Q: An arginine on one helix of this target meets several residues of a nanobody's CDR3 loop. The target is the immunity repressor protein from Anaeromyxobacter, with this sequence: MATKTKTQRDPRREELRRLGERVREHRRGRGMTQEALAEALDLSVAYVSLIERGGRNPPYTTVVAIARALGIPATRIVAED

The starting nanobody is: QVQLVETGGGLVQAGGSLRLSCVASGGTLRPFLMGWFRQAPGKERDFVAGIIIRNGGTYYQDSVKGRFTISRDNAKNTVYLQMNSLKPEDTAVYYCKALLRVSSSGLDVEDVWGRGTLVTVSS

Predicted starting complex, target first:
């Protein structure tokens, strides 16, 4: 049984947090609410909120759809180390 | 293949108004999100306004909020951008964009861009 704690390095959590921040930043720059983005993509508001807070690792197809809804290349959303 | 054609651009004095139209034609058009973007000389293309087709919800870049209004006429497959209180900073080529679902999954999406229409606002 493997145990992982928050105090040990968690670079995947940091990557998801950065991805979420970029989604939120670009969404807010368009004046979109989370509800509006969720409605545009037929996603739940809870799921959009989780992505933006780094609480979900979205599949690539979801990342691409978000980028296209925001009118930006997907590379603007994908976090790098 | 869906095509978007923008019209309504031109030269206008600061404080004036213009109305842009974007007509969609061809293909089996079913956009779920449409909007306007603009590109000033030497700058990247920037978001202006969007409309969600299912519920009619609209959203705007902060710099145009209160001055610009996006609307649609589904019977004519047309989206409009009413631009009031125009400023020289609004000078740009304005592009219409549509986002289409290309499969029933809802996440297979394709964007389509128009050719653009030039708006020049003189001081």

How do they fit together?

A: That arginine is the target's Arg68, numbering sequentially along each chain rather than by an antibody scheme. The binder's CDR2 lies against target residues from Ala36 to Asp42, CDR1 touches Ala40 and Ala69, and the framework reaches Arg30, Gly71 and Arg76. All structures here are computer models, and every effect on binding is predicted from them, not measured.

Q: Does binding rise with leucine in place of the binder's Ile52, in CDR2?

A: No, predicted binding stays flat. Leucine keeps isoleucine's contacts with the target's Ala36 and Ala40 and adds Glu39. Meanwhile, the binder's Arg54 loses its hydrogen bond to the Glu39 backbone and its salt bridge with the target's Asp42, so gain and loss may cancel. The edit is not kept.

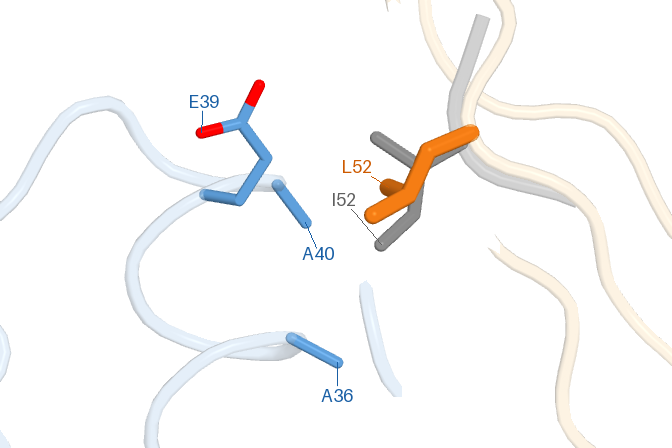
Leucine in place of Ile52, with the old side chain gray, the new one orange, and the target's Ala36, Glu39 and Ala40 blue. The close-ups each come from a single predicted structure, whose polar contacts are dashed; the text goes by what most predictions agree on, which may be fewer bonds.

Q: Weaker or stronger: the binder with tryptophan in place of Tyr59, in CDR2?

A: Weaker, by prediction. Tyrosine rests against the target's Arg30 and Met32, whereas the variant cannot be placed reliably on the target. The larger ring may not fit there, and tyrosine stays.

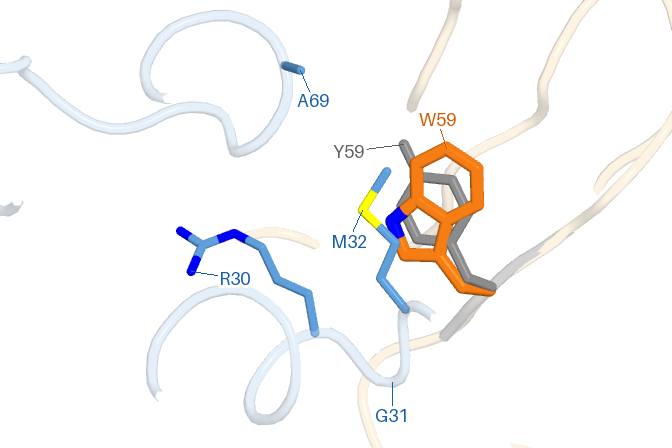
Tryptophan in place of Tyr59, with the target's Arg30, Gly31, Met32 and Ala69.

Q: Does serine in place of Asp111, in CDR3, hurt or help?

A: It hurts predicted binding and is dropped. Aspartate only grazes the target's Arg68, yet the variant has no dependable binding position. Losing a negative charge near arginine could matter, but so faint a contact explains little.

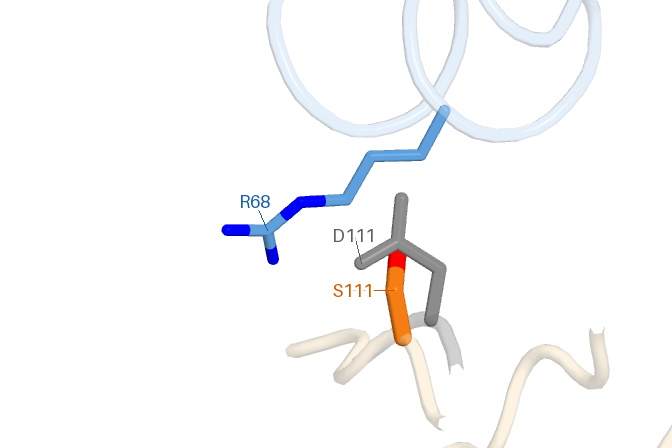
Serine in place of Asp111, beside the target's Arg68.

Q: Is a variant with leucine in place of Ile52, valine in place of Leu107 and tyrosine in place of Val109 better, worse or the same?

A: Better in the predictions, and it becomes the best design so far. In CDR3, Val109 lies against the target's Ala65 and Arg68. Tyrosine keeps the Ala65 contact and a backbone hydrogen bond to Arg68, and also reaches the target's Leu41, packing against it and hydrogen bonding to its backbone. Val107 gives up leucine's contact with the target's Leu43.

Elsewhere, the binder's Leu33 picks up the target's Ala40, and the binder's Arg101 trades a hydrogen bond to the Ala40 backbone for a salt bridge with the target's Asp42. Tyrosine's reach and hydroxyl plausibly help, but the three edits share the credit.

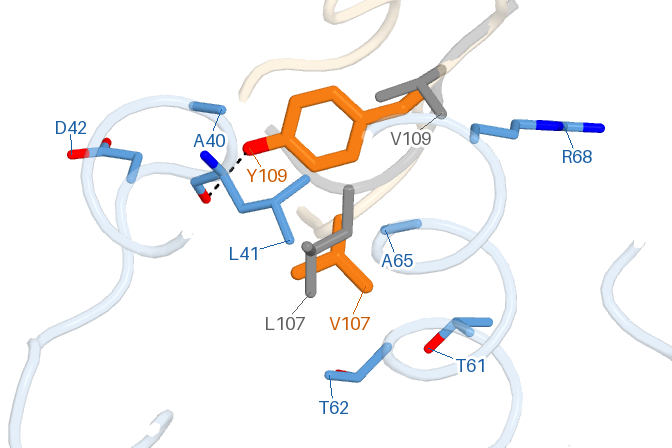
Tyrosine in place of Val109 and valine in place of Leu107, with target residues including Leu41, Ala65 and Arg68.

Q: Is the interaction likely to be reinforced by valine in place of Leu99, in CDR3?

A: No, it is predicted to be badly undermined. Leucine nestles against the target's Arg68 and Ala69, and with valine no convincing complex emerges. The shorter side chain probably cannot span the gap, so leucine stays.

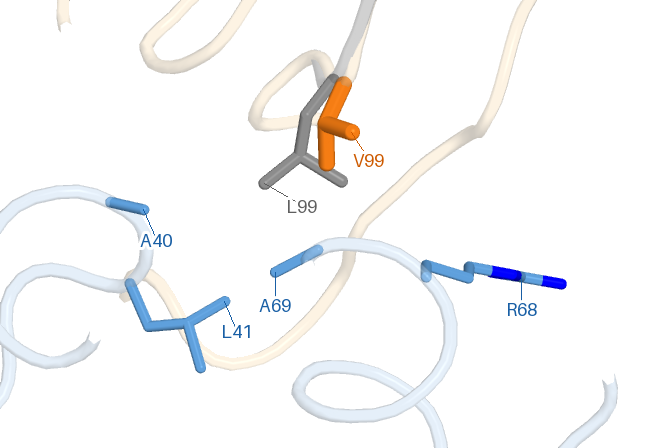
Valine in place of Leu99, laid onto the earlier design's pose, with the target's Ala40, Leu41, Arg68 and Ala69.

Q: Does serine in place of Arg54, in CDR2, strengthen or weaken the complex?

A: It greatly weakens the modelled complex and is discarded. Arginine forms salt bridges with the target's Glu39 and Asp42, while the variant's placement is uncertain. Short, neutral serine presumably cannot serve that acidic patch from this position.

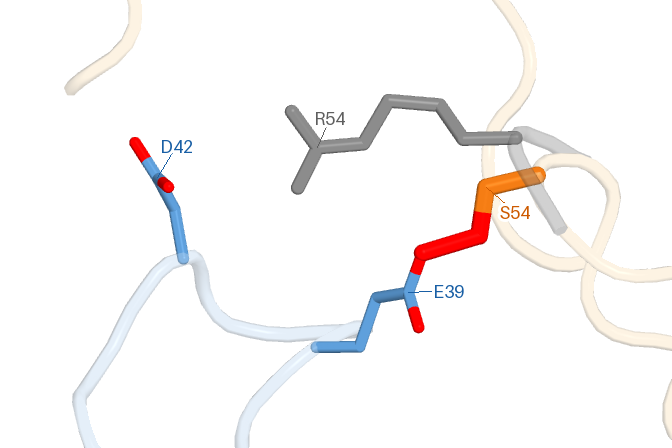
Serine in place of Arg54, with the target's Glu39 and Asp42.

Q: Does binding rise with leucine in place of Ile53, serine in place of Gly57 and valine in place of Tyr109?

A: No, computed binding falls, and none is kept. The two CDR2 positions make no lasting target contact before or after. Valine at 109 touches the target's Ala65 and Arg68 but loses both links to Leu41. Smaller gains at the binder's Arg101 and Val107 accompany lost contacts at its Leu33, Arg54 and Asn55. This supports a role for tyrosine without isolating it.

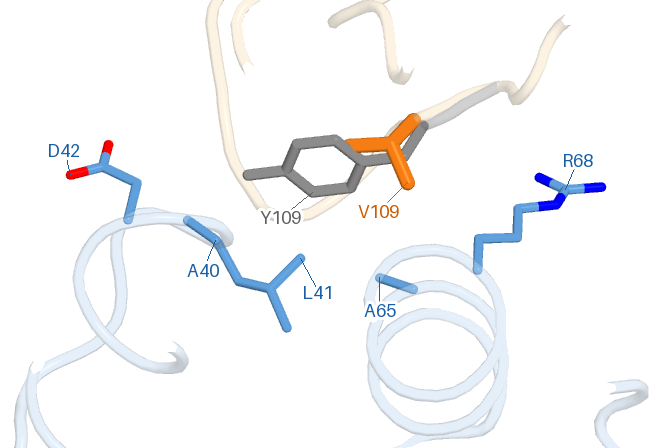
Valine in place of Tyr109, with target residues including Leu41, Ala65 and Arg68.

Q: Weaker or stronger: the binder with tyrosine in place of Arg54, serine in place of Val107 and phenylalanine in place of Asp111?

A: Much weaker, as predicted with no reliable placement, so all three are dropped. The edits remove the charge that pairs with the target's Glu39 and Asp42, along with the aspartate now resting on its Arg68. Val107 has no steady contact to lose. Losing Arg54 may be enough, given the result with serine there.

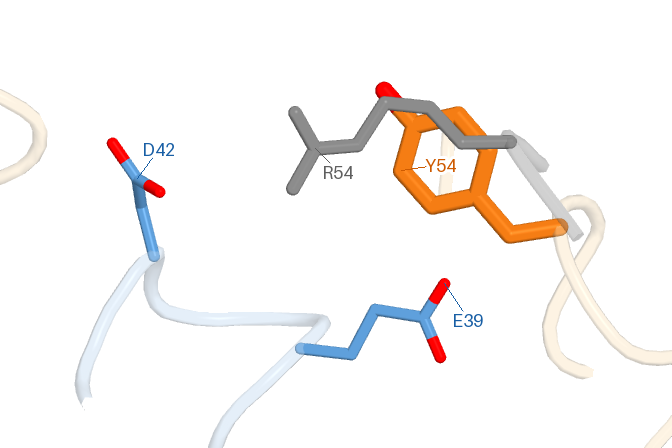
Tyrosine in place of Arg54, with the target's Glu39 and Asp42.

Q: Does it hurt or help to put tryptophan in place of Leu33, aspartate in place of Leu99 and valine in place of Tyr109?

A: It hurts predicted binding severely, leaving no trustworthy complex, and the variant is set aside. Leu33, in CDR1, touches the target's Ala40, Leu99 covers its Arg68 and Ala69, and Tyr109 holds its Leu41. Crowding, a charge in a largely nonpolar contact and lost reach could each contribute.

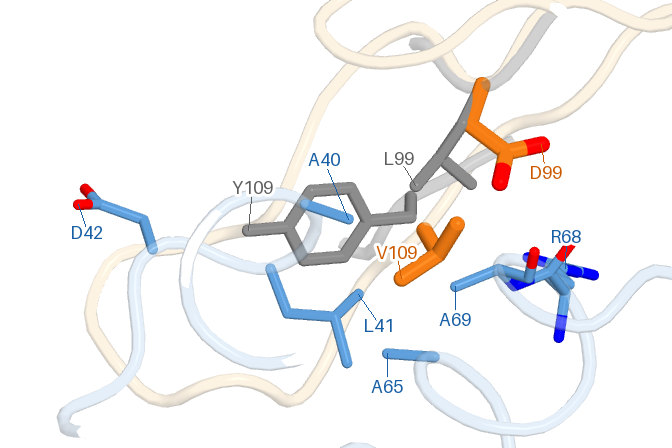
Valine in place of Tyr109 and aspartate in place of Leu99, laid onto the earlier design's pose, with target residues including Leu41, Arg68 and Ala69.

Q: Is histidine in place of Leu52 better, worse or the same as the best design so far?

A: Far worse, according to the models, so leucine remains. It lies across the target's Ala36, Glu39 and Ala40, while the histidine variant finds no clear position. A polar ring probably suits those alanine methyl groups less well than leucine or isoleucine does.

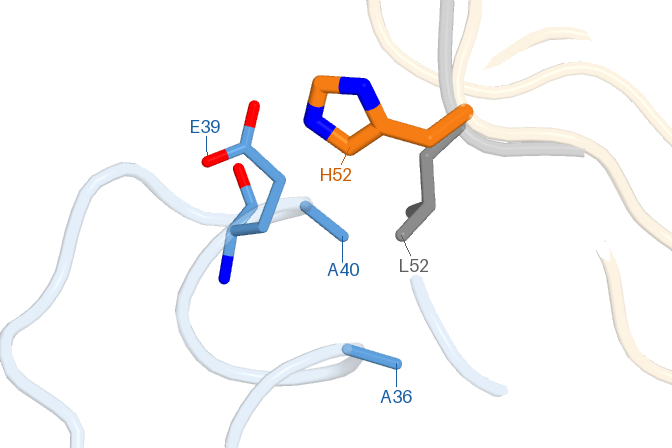
Histidine in place of Leu52, laid onto the earlier design's pose, with the target's Ala36, Glu39 and Ala40.

Q: Is the interaction likely to be reinforced by serine in place of Asn55, in CDR2?

A: Yes, it is predicted to be reinforced, making this the best design so far. Asparagine merely leans on the target's Glu39, whereas serine hydrogen bonds to it through both backbone and side chain. These bonds seem to outweigh the salt bridge that the binder's Arg54 loses with the same glutamate.

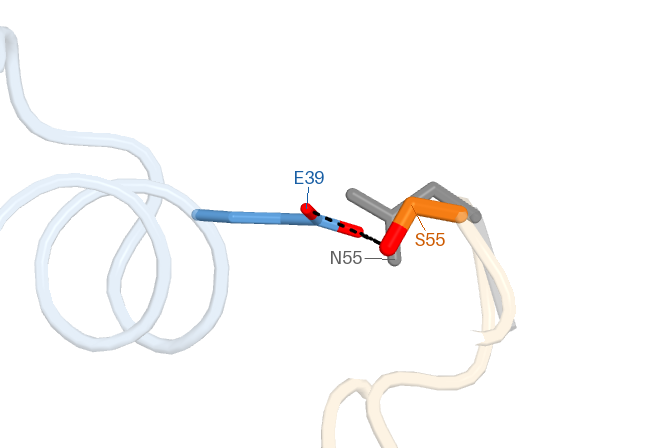
Serine in place of Asn55, beside the target's Glu39.

Q: Do histidine in place of Leu52, histidine in place of Tyr59 and aspartate in place of Tyr109 strengthen or weaken the complex?

A: They sharply weaken the predicted complex and are not kept. The original residues cover the target around Ala40, Met32 and Leu41 respectively, and the variant has no credible fit. Histidine at 52 is very damaging alone, so the cost of the other two is unclear.

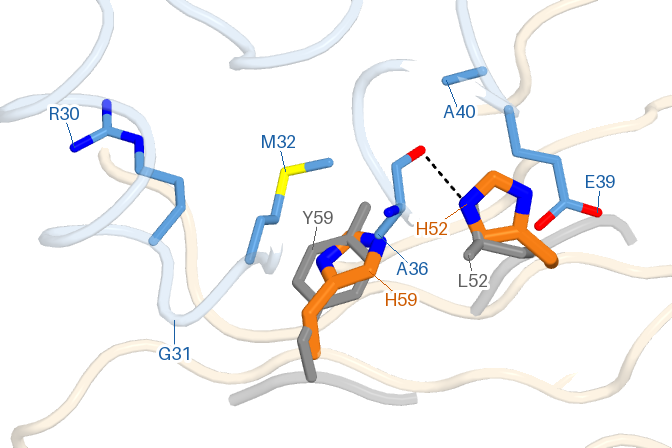
Histidines in place of Leu52 and Tyr59, with target residues including Arg30, Met32, Ala36 and Ala40.

Q: Does binding rise with valine in place of Leu33, asparagine in place of Ser55 and serine in place of Glu110?

A: No, predicted binding falls steeply, and the variant, which cannot be positioned with confidence, is dropped. Beforehand, Leu33 contacts the target's Ala40 and Ala69, Ser55 bonds to its Glu39, and Glu110 in CDR3 just brushes its Arg68. Undoing the serine edit probably costs something, and shortening Leu33 may add to it.

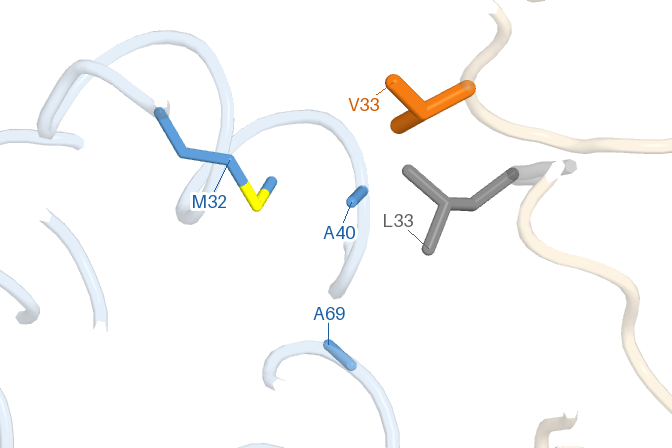
Valine in place of Leu33, with the target's Met32, Ala40 and Ala69.

Q: Weaker or stronger: the binder with valine in place of Phe32, in CDR1?

A: Stronger in the models, and this is now the best design so far. Both side chains touch the target's Ala40, so the contacts do not explain the gain. A compact side chain may simply fit more easily.

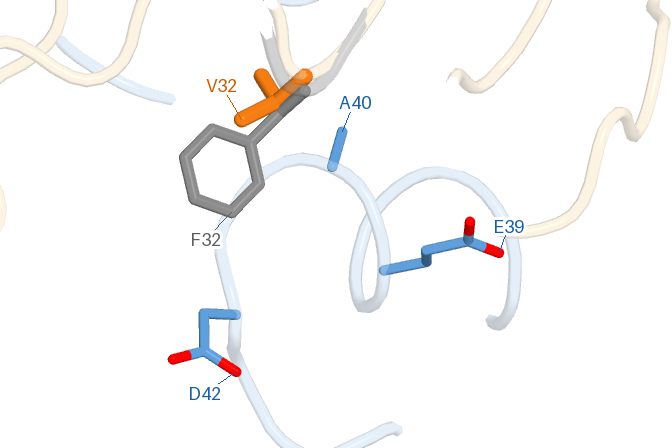
Valine in place of Phe32, with the target's Glu39, Ala40 and Asp42.

Q: On this design, does serine in place of Asp111 hurt or help?

A: Neither: predicted binding is about the same, and aspartate stays. It presses against the target's Arg68, which serine hardly reaches. The same edit hurts the starting design, so its effect apparently depends on the surrounding sequence.

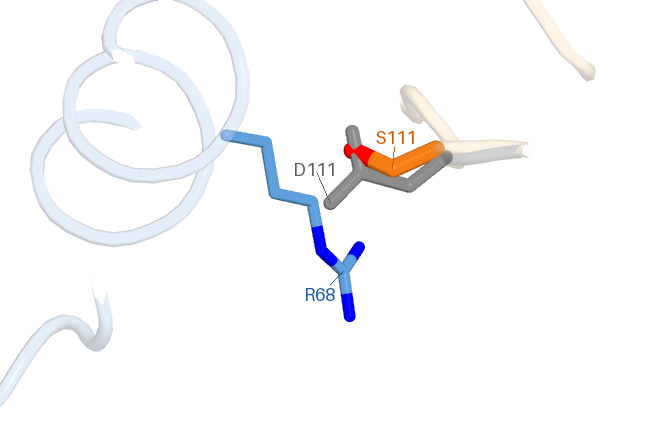
Serine in place of Asp111, with the target's Arg68.

Q: Is phenylalanine in place of Leu33 better, worse or the same as the best design so far?

A: Far worse by prediction, so leucine is retained. Leucine sits against the target's Ala69, but phenylalanine holds no stable contact, although the binder's Tyr59 gains one with the target's Gly31. The rigid ring may be unable to occupy leucine's space.

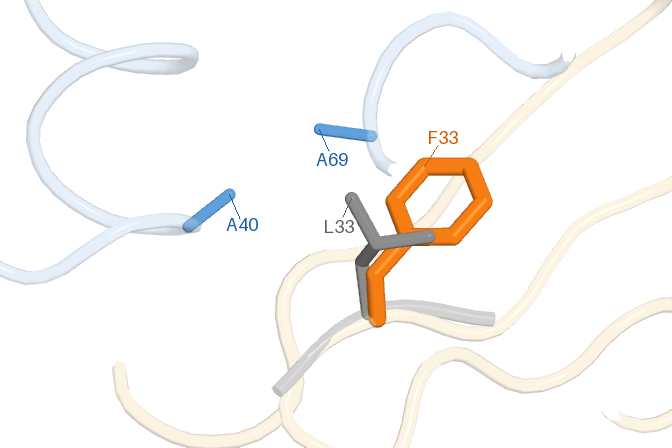
Phenylalanine in place of Leu33, with the target's Ala40 and Ala69.

Q: Is the interaction likely to be reinforced by tryptophan in place of Lys97, in CDR3?

A: No, it is expected to stay as it is. Lysine's hydrogen bond to the target's Arg68 backbone gives way to packing against the target's Ala69 and Gly71, and the binder's Leu33 regains the target's Ala40. The exchange appears even, and lysine is kept.

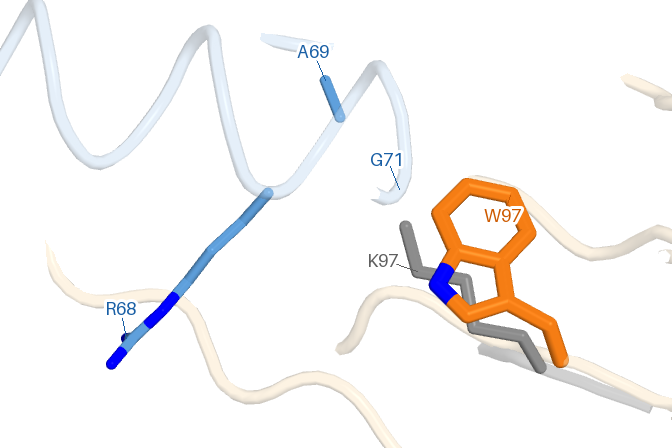
Tryptophan in place of Lys97, with the target's Arg68, Ala69 and Gly71.

Q: Which design comes out best overall?

A: The one carrying Val32, Leu52, Ser55, Val107 and Tyr109, which is predicted to bind far better than the start, with a confidently modelled interface. Its sequence is: QVQLVETGGGLVQAGGSLRLSCVASGGTLRPVLMGWFRQAPGKERDFVAGILIRSGGTYYQDSVKGRFTISRDNAKNTVYLQMNSLKPEDTAVYYCKALLRVSSSGVDYEDVWGRGTLVTVSS

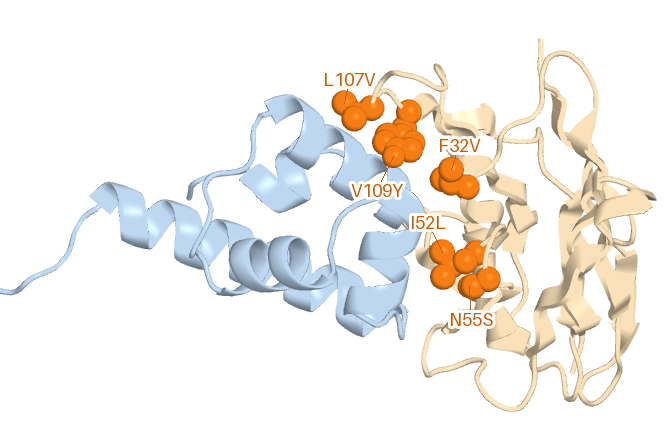
The whole final complex, with the target pale blue, the binder pale orange and the side chains that differ from the start as orange spheres.

Q: What does this target want from a binder?

A: The predictions favor medium-sized aliphatic side chains against its helical alanines: the binder's Leu52 on Ala36 and Ala40, and its Leu33 and Leu99 on Ala69. Position 32 does better with valine than phenylalanine. They also favor serine at 55, bonding to the target's Glu39, tyrosine at 59, against its Arg30 and Met32, and probably tyrosine at 109, linking its Leu41 and Arg68. Arginine at 54 matters while it pairs with the acidic patch, though it is not among the final design's main contacts. The framework contacts persist but are untested.

Position 97 tolerates tryptophan, and 111 tolerates serine in the final design. The predictions argue against histidine at 52, phenylalanine at 33, tryptophan at 59 and shortening Leu99, which suggests that this surface needs closely matched shape as well as nonpolar character.